# Changes to a minibinder against a Eubacterium MqsA family antitoxin

The target was an MqsA family antitoxin from a type II toxin–antitoxin system of Eubacterium, and the sequence used may cover just one domain.

Target sequence: MNGSNLIRKIQMECPLCDKVHEIEERTRIAKIIIKGEEINYVETYYLCPDSDENENEFVSGKMENVNLLNARNAYRKSHDLLTSDQIVAIREMYGLSQVDLARLLGWGEATISRYESKAIQDEAYDNMLRIIRENPKAALELLQKNTIIQ

The site combined an exposed strand edge, neighboring hydrophobic side chains and a helical surface rich in charged and polar groups. All structures and binding effects described here were predicted, and none was measured.

Starting binder, 88 residues: RRRRRRRRRGGDRRLIKYLLLLLNDEHGVDFDDDNIFIRNFVDDSMWFIVDGEDLDIDEFLEAVARRVEAKGIDFEEVLRRAEALAAQ

Computed backbone of the complex, before any changes:
Amino acid sequence: MNGSNLIRKIQMECPLCDKVHEIEERTRIAKIIIKGEEINYVETYYLCPDSDENENEFVSGKMENVNLLNARNAYRKSHDLLTSDQIVAIREMYGLSQVDLARLLGWGEATISRYESKAIQDEAYDNMLRIIRENPKAALELLQKNTIIQ
Amino acid sequence: RRRRRRRRRGGDRRLIKYLLLLLNDEHGVDFDDDNIFIRNFVDDSMWFIVDGEDLDIDEFLEAVARRVEAKGIDFEEVLRRAEALAAQ
Repeated sequence: MNGSNLIRKIQMECPLCDKVHEIEERTRIAKIIIKGEEINYVETYYLCPDSDENENEFVSGKMENVNLLNARNAYRKSHDLLTSDQIVAIREMYGLSQVDLARLLGWGEATISRYESKAIQDEAYDNMLRIIRENPKAALELLQKNTIIQ
Repeated sequence: RRRRRRRRRGGDRRLIKYLLLLLNDEHGVDFDDDNIFIRNFVDDSMWFIVDGEDLDIDEFLEAVARRVEAKGIDFEEVLRRAEALAAQ
């Protein structure tokens, strides 16, 4: 990928101009070091065409959180770890909340939530999630053991 | 009001990225608030817009410090590690 790519133009309140006008949503390749390794990832940002070219880019806090999740997912892909979307898909396969899946696996209550949005799972946690994905009978047995009220 | 810190901090954008990454990964803290915007300059300096107010990086870091230290997080330790990562 060769620099910035226009994704769409949107009408929004511009925090640089304090008025509603057309803003460009754009992507580019960014770099960050994760666990000692340089990772290339796609970051999204806004560009205000009404501002000076030296100061016309911005992101929201929410957008930057998504950018960092993209960086974590780029690391995951290069290390054959489940991405955040894949972890969500495993949980949804069983109709479980984040807390309930964490409890099923004997993990801290926030563990699944963190892997879906904030942190990269280590290999042991990744292996367990893959086992649950590939062995639904084992998952159902754990559910039955942990939910006595069947 | 503007209080520009003229010191080199190894690239403001890189520092903020690592700070957010470390706060996310280690402490579950994020800035998933649409009231916060980060404005990027070509000279790698940054301004922050929080609830419509312009903050320089030092003012922003102070605001972050107050927020996370109320939760028992050692902000200076996290910041030092973010600075080391940004300097790579």

The binder's first strand paired with the target backbone at Glu57, Val59 and Gly61, with side chains beside target Pro15, Leu16 and Phe58. Its first helix ran past target Glu43, Ile32 and Leu68 toward Arg72 and Lys118. All changes below were made to the binder.

## Step 1: Leu21→Tyr

Leu21, in the first helix, only grazed target Ile32, Ile33, Ile34, Leu68 and Arg72. The tyrosine variant ranked better than the start and became the running best.

Tyr21 rested against target Ile32, Ile34, Leu68 and Arg72, suggesting that the larger ring filled space leucine had left open. Binder Lys17 gained contacts with target Lys31 and Ile32, although binder Leu20 and Asp25 lost theirs with target Leu68 and Arg72, respectively.

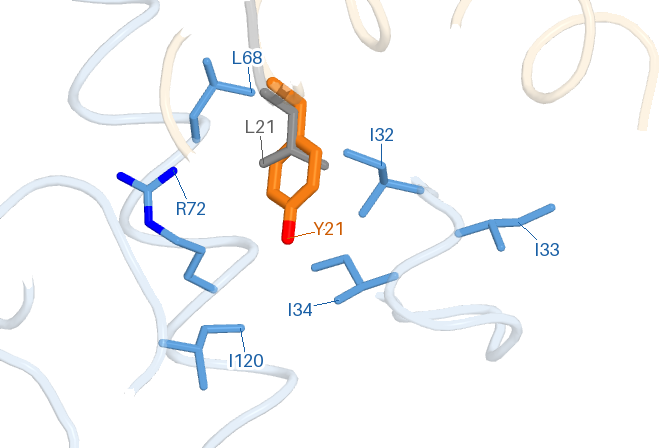
Leu21→Tyr, with the old side chain gray, the new one orange and target Ile32, Ile33, Ile34, Leu68 and Arg72 blue. The close-ups each come from a single predicted structure, whose polar contacts are dashed; some don't hold up in repeat predictions, and the text doesn't count them.

## Step 2: Lys17→His/Asn24→Ala/Phe37→Gln

In the first helix, Lys17 hydrogen-bonded to target Tyr41 and the Lys31 backbone, touched Ile32 and formed a salt bridge with Glu43. Binder Asn24 hydrogen-bonded to target Arg72 and touched Lys118, while Phe37 in the binder's first strand lay against target Pro15, Phe58 and Ser60. The result was a far poorer predicted binder and was dropped.

His17 traded lysine's contacts for a hydrogen bond to target Glu64, Ala24 lost the bond to target Arg72, and Gln37 no longer touched target Phe58. Any of these losses could have contributed.

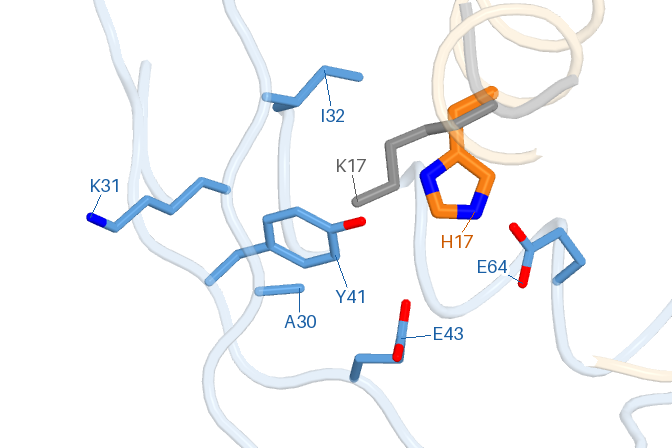
Lys17→His beside target Lys31, Ile32, Tyr41, Glu43 and Glu64.

## Step 3: Lys17→Ala/Asn24→Asp/Val42→Tyr

Lys17 and Asn24, with the contacts just described, changed alongside Val42, a loop residue that touched target Asn54 and shared a backbone hydrogen bond with it. The calculation strongly disfavored this combination. No reliable placement on the target emerged, so contacts could not explain the result.

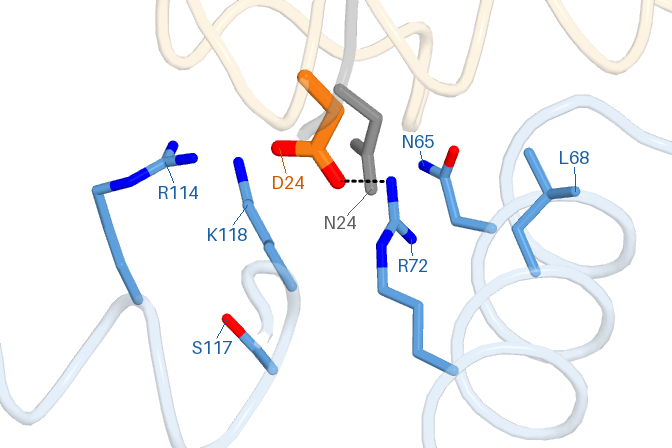
Asn24→Asp with target Asn65, Leu68, Arg72 and Lys118.

## Step 4: Asp32→Tyr

Asp32, in the loop after the first helix, leaned against target Lys62. With tyrosine there, the design ranked far worse and was set aside.

Tyr32 still touched that lysine, while binder Arg39 lost its packing against target Glu55. These differences did little to explain so large a drop, though a negative charge near the lysine may have mattered.

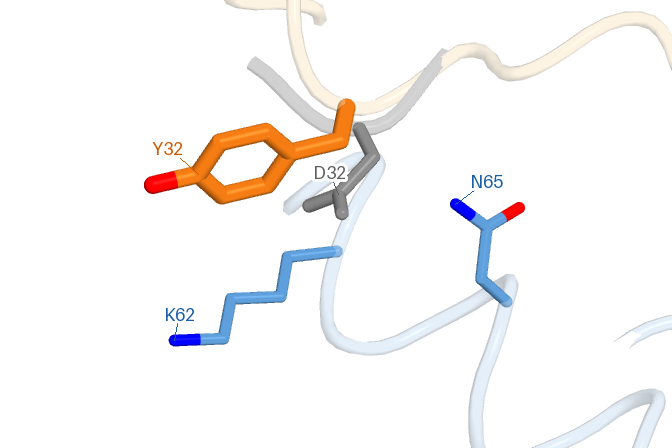
Asp32→Tyr near target Lys62 and Asn65.

## Step 5: Leu20→Tyr/Asp30→Glu/Phe31→Glu

Helix residue Leu20 made only glancing contact with target Glu64 and Leu68. In the binder's following loop, Asp30 formed a salt bridge with target Lys118, and Phe31 lay against target Gly61. The variant was expected to be a much weaker binder and was not kept.

The complex could not be modelled with confidence. Replacing an aromatic ring with another acid in an already acidic loop may have been costly, but that change was not isolated.

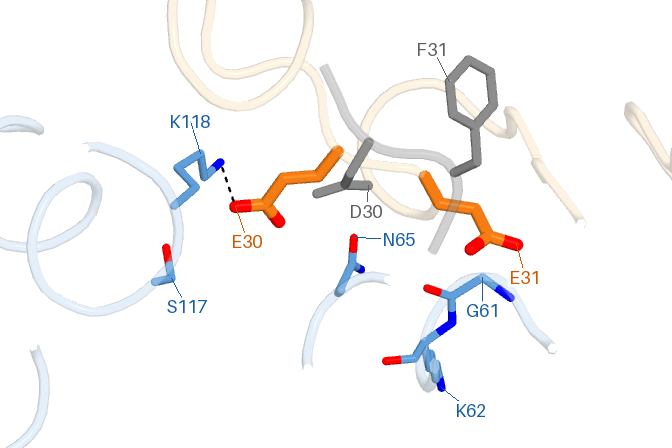
Phe31→Glu and Asp30→Glu with target Gly61, Lys62, Asn65 and Lys118.

## Step 6: Asn24→Asp

Asn24, which hydrogen-bonded to target Arg72 and touched Lys118, was now changed alone. Aspartate was predicted to be damaging, so asparagine stayed.

Asp24 formed salt bridges with both of those target residues, while binder Tyr21 gained a backbone hydrogen bond to target Arg72 and lost contact with Leu68. Stripping water from a carboxylate is costly, and the salt bridges may not have repaid that cost.

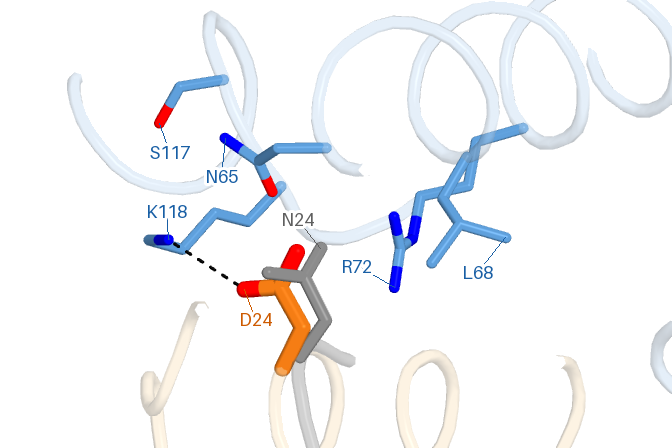
Asn24→Asp among target Asn65, Leu68, Arg72, Ser117 and Lys118.

## Step 7: Tyr18→Val/Asp30→Leu/Ile38→Val

Helix residue Tyr18 lay against target Ile32 and Ile33 and hydrogen-bonded to the latter's backbone. Binder Asp30 paired with target Lys118, and Ile38 in the binder's first strand met target Val59 through packing and a backbone hydrogen bond. Together the changes were predicted to be tolerated, without displacing the running best.

Val18 kept contact with target Ile33, Leu30 touched target Asn65, and Val38 touched target Leu16. New hydrogen bonds from binder Asp32 and Asp33 to target Gly61 and Ser60 may have offset the lost interactions.

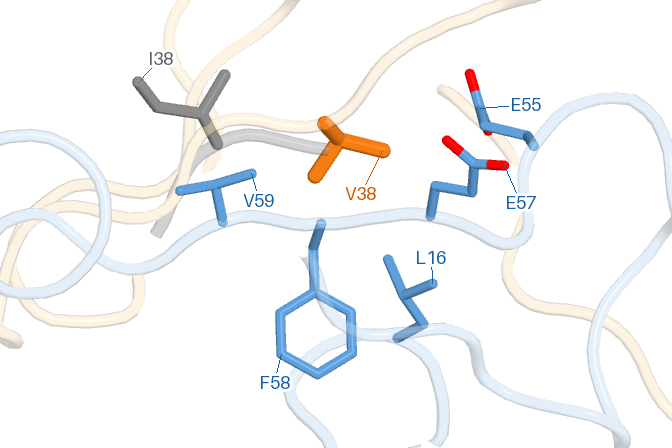
Ile38→Val with target Leu16, Glu57, Phe58 and Val59.

## Step 8: Lys17→Glu

This change reversed the charge of the lysine that engaged target Lys31, Ile32, Tyr41 and Glu43. It gave a poorer predicted binder, which was discarded.

Glu17 lost those interactions and sat close to the negative charges of target Glu43 and Glu64. Repulsion and missing hydrogen bonds probably both counted against it.

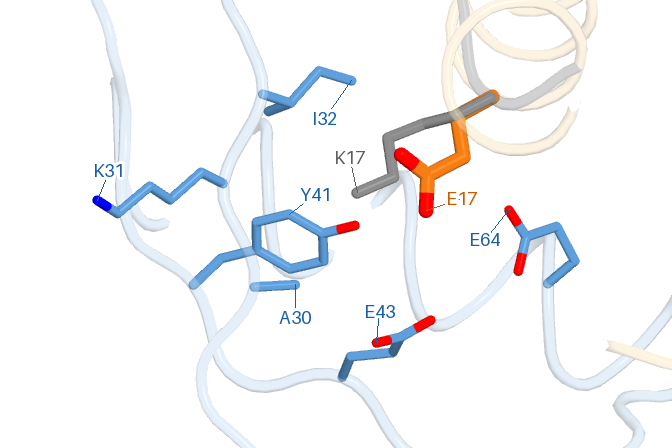
Lys17→Glu beside target Lys31, Ile32, Tyr41, Glu43 and Glu64.

## Step 9: Tyr18→Leu/Asp30→Tyr/Phe37→Asp

Beforehand, Tyr18 contacted target Ile32 and Ile33, Asp30 paired with target Lys118, and Phe37 covered target Pro15, Phe58 and Ser60. The new design ranked far worse than the running best.

Its position on the target remained uncertain. A carboxylate facing a largely nonpolar patch was a plausible liability, although the other changes could also have been responsible.

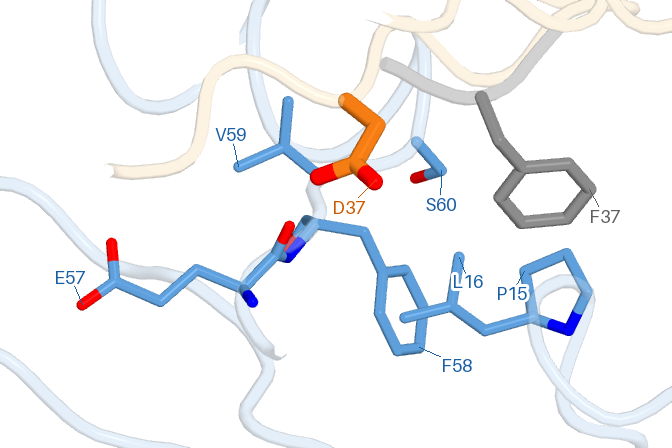
Phe37→Asp, with the variant superimposed on the earlier design's pose, near target Pro15, Leu16, Phe58 and Ser60.

## Step 10: Arg13→Trp/Lys17→Asp/Val42→His

Helix residue Arg13 sat near the like charge of target Arg28. Binder Lys17 held its contacts around target Tyr41 and Glu43, and binder Val42 adjoined target Asn54. These changes were predicted to be severely damaging and were not carried forward.

The binder shifted, bringing Trp13 to target Gly61, Glu64, Asn65 and Leu68, Asp17 to target Lys118, and His42 to target Glu43. Binder Asn40 lost its backbone bond to target Glu57, suggesting that the new contacts came at the expense of strand pairing.

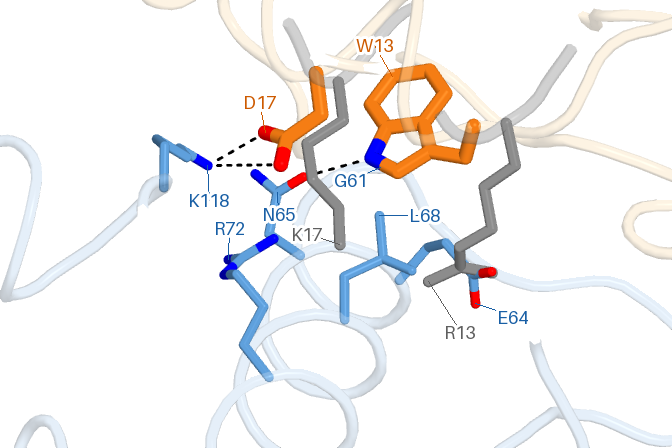
Lys17→Asp and Arg13→Trp, with the old binder superimposed on the new pose, near target Gly61, Glu64, Asn65, Leu68 and Lys118.

## Step 11: Asn24→Gln

The amide side chain that contacted target Arg72 and Lys118 was lengthened by one carbon. The calculation favored this variant, and it became the running best, with Tyr21 retained.

Gln24 hydrogen-bonded to target Asn65 as well as Arg72 and no longer rested on Lys118. Binder Tyr21 changed its contacts just as it had with aspartate here, so the benefit more likely came from the reach of the longer, neutral side chain.

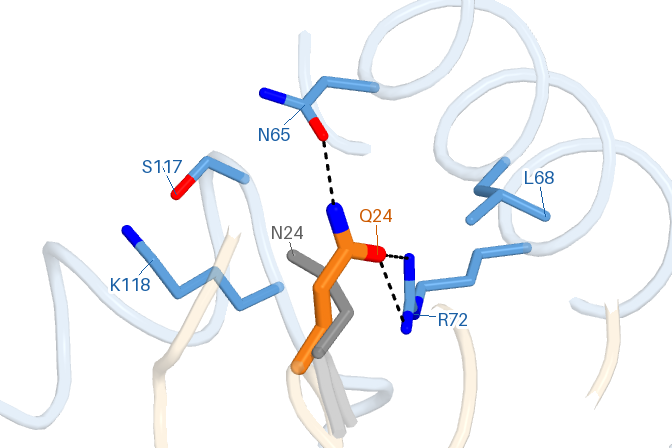
Asn24→Gln with target Asn65, Leu68, Arg72 and Lys118.

## Step 12: Lys17→Arg

In the new running best, Lys17 touched target Ile32 and hydrogen-bonded to Tyr41 and the Lys31 backbone. Arginine ranked about the same, and lysine was retained.

Arg17 preserved these contacts and added a salt bridge with target Glu43. Either long, positive side chain apparently suited this acidic neighborhood.

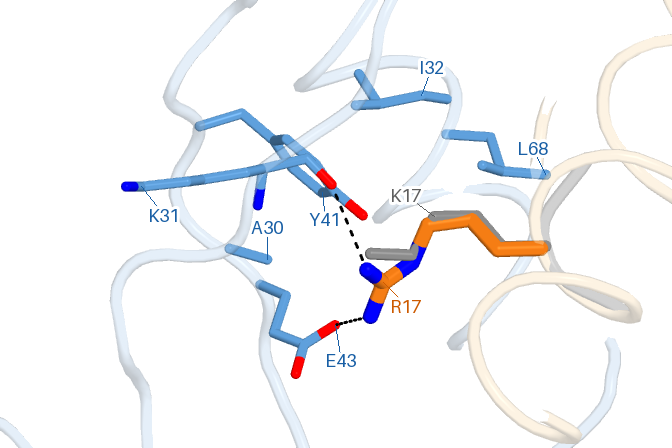
Lys17→Arg beside target Lys31, Ile32, Tyr41 and Glu43.

## Step 13: Arg39→Leu/Asn40→Ile/Val42→Lys

Arg39, in the first strand, touched target Leu16 and held Glu55 through packing, a salt bridge and a hydrogen bond to its backbone. Binder Asn40 and Val42 made backbone bonds to target Glu57 and Asn54, respectively. The variant was expected to be a stronger binder, and all three changes entered the running best.

Leu39 nestled against target Pro15, Leu16 and Phe58, Ile40 kept the bond to target Glu57, and the Lys42 backbone bonded to target Asn56. Binder Phe41 also switched from target Glu55 to Leu16. Fuller hydrophobic coverage and isoleucine's preference for strands may have helped, but no single change could be credited.

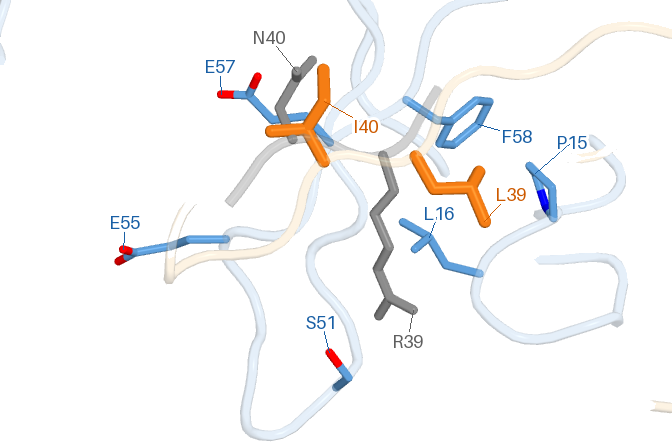
Arg39→Leu and Asn40→Ile with target Pro15, Leu16, Glu55, Glu57 and Phe58.

## Step 14: Phe37→Trp

Phe37 still lay against target Pro15, Phe58 and Ser60. Tryptophan was predicted to be tolerated, with no clear gain, and was not adopted.

Trp37 kept those contacts and extended to target Tyr46 and Val59. The smaller ring may already have covered the useful part of this patch.

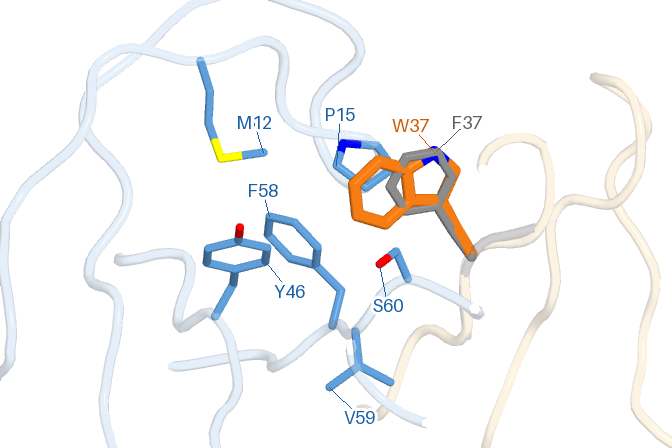
Phe37→Trp with target Pro15, Tyr46, Phe58, Val59 and Ser60.

## Step 15: Asp25→Gln

Asp25, late in the first helix, hydrogen-bonded through its backbone to target Arg114. The glutamine variant was a comparable predicted binder, leaving the running best unchanged.

Gln25 kept that bond, touched target Ala119 and hydrogen-bonded to target Arg72 and the Ile120 backbone. The added bonds may simply have replaced similar ones to water.

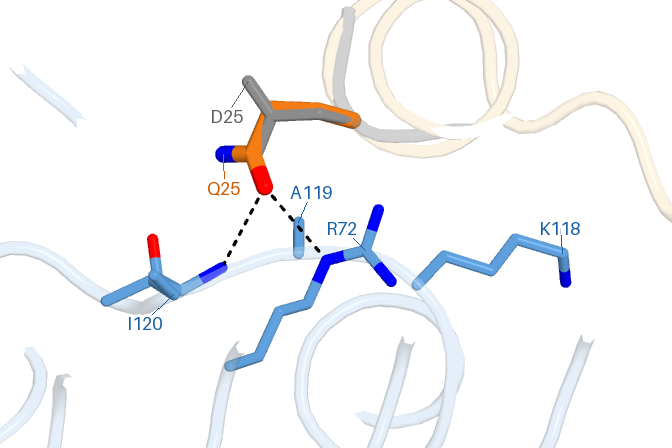
Asp25→Gln near target Arg72, Lys118, Ala119 and Ile120.

## Step 16: Asp25→Gln/Trp47→Asp/Ile57→Val

Asp25, with its backbone bond to target Arg114, changed again, now with Trp47 in the binder's second strand and Ile57 in its second helix. Neither of those touched the target consistently. The combination ranked about level with the running best and was not kept.

Gln25 repeated its contacts from the previous step, while Asp47 and Val57 made no lasting ones, which probably explained their small combined effect.

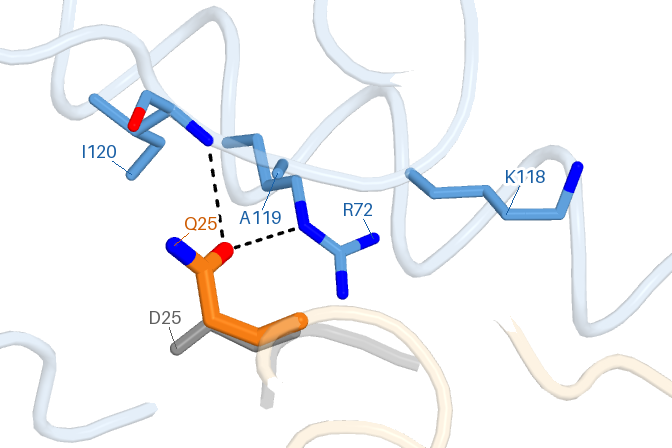
Asp25→Gln alongside target Arg72, Lys118, Ala119 and Ile120.

## Step 17: Asn35→Asp

Asn35, in the loop just before the first strand, had no persistent partner on the target. The calculation was essentially indifferent to aspartate, so asparagine remained.

Asp35 found no partner either. Binder Arg4 and Lys17 lost hydrogen bonds to the target backbone and binder Gln24 gained packing against target Arg72, with no evident net effect.

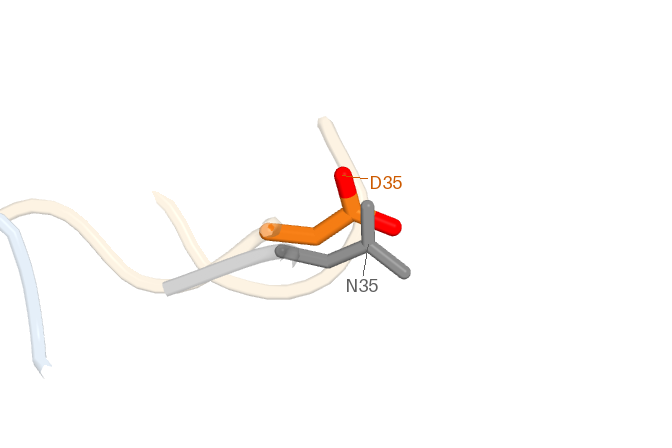
Asn35→Asp, with no target residue near enough to be drawn.

## The final design

The overall best design came from step 13 and carried Leu21→Tyr/Asn24→Gln/Arg39→Leu/Asn40→Ile/Val42→Lys. It ranked far better than the start, and its interface was predicted with confidence.

Final sequence: RRRRRRRRRGGDRRLIKYLLYLLQDEHGVDFDDDNIFILIFKDDSMWFIVDGEDLDIDEFLEAVARRVEAKGIDFEEVLRRAEALAAQ

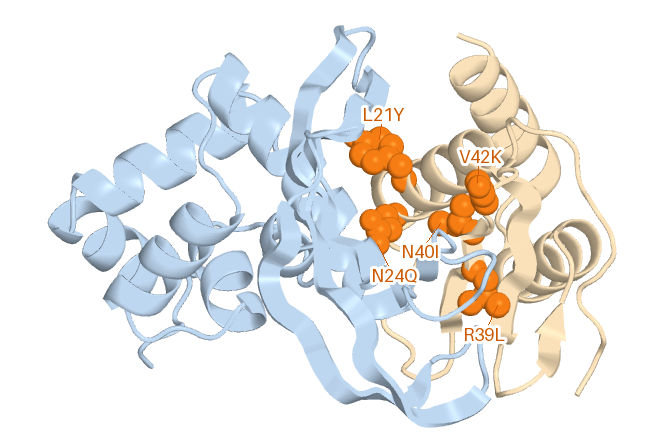
The whole final complex, with the target pale blue, the binder pale orange and the side chains that differ from the start as orange spheres.

## What the target wants from a binder

Along the binder's first helix, the predictions favored tyrosine at position 21 against target Ile32, Ile34, Leu68 and Arg72, and neutral glutamine at 24 between target Asn65 and Arg72. Binder position 17 suited a long, positive side chain, lysine or arginine, near target Tyr41 and Glu43.

Along the binder's first strand, they favored backbone pairing from positions 36, 38 and 40, with hydrophobic cover for target Pro15, Leu16 and Phe58. Either phenylalanine or tryptophan served at binder position 37, while Leu39 was supported only in combination with Ile40 and Lys42.

The predictions disfavored acids at binder positions 17 and 24, even when salt bridges formed, and tyrosine in place of Asp32. Combinations that replaced binder Phe31 or Phe37 with polar residues also ranked far worse, although those effects were not isolated. Extra contacts at binder positions 25 and 37 were not enough to improve predicted binding.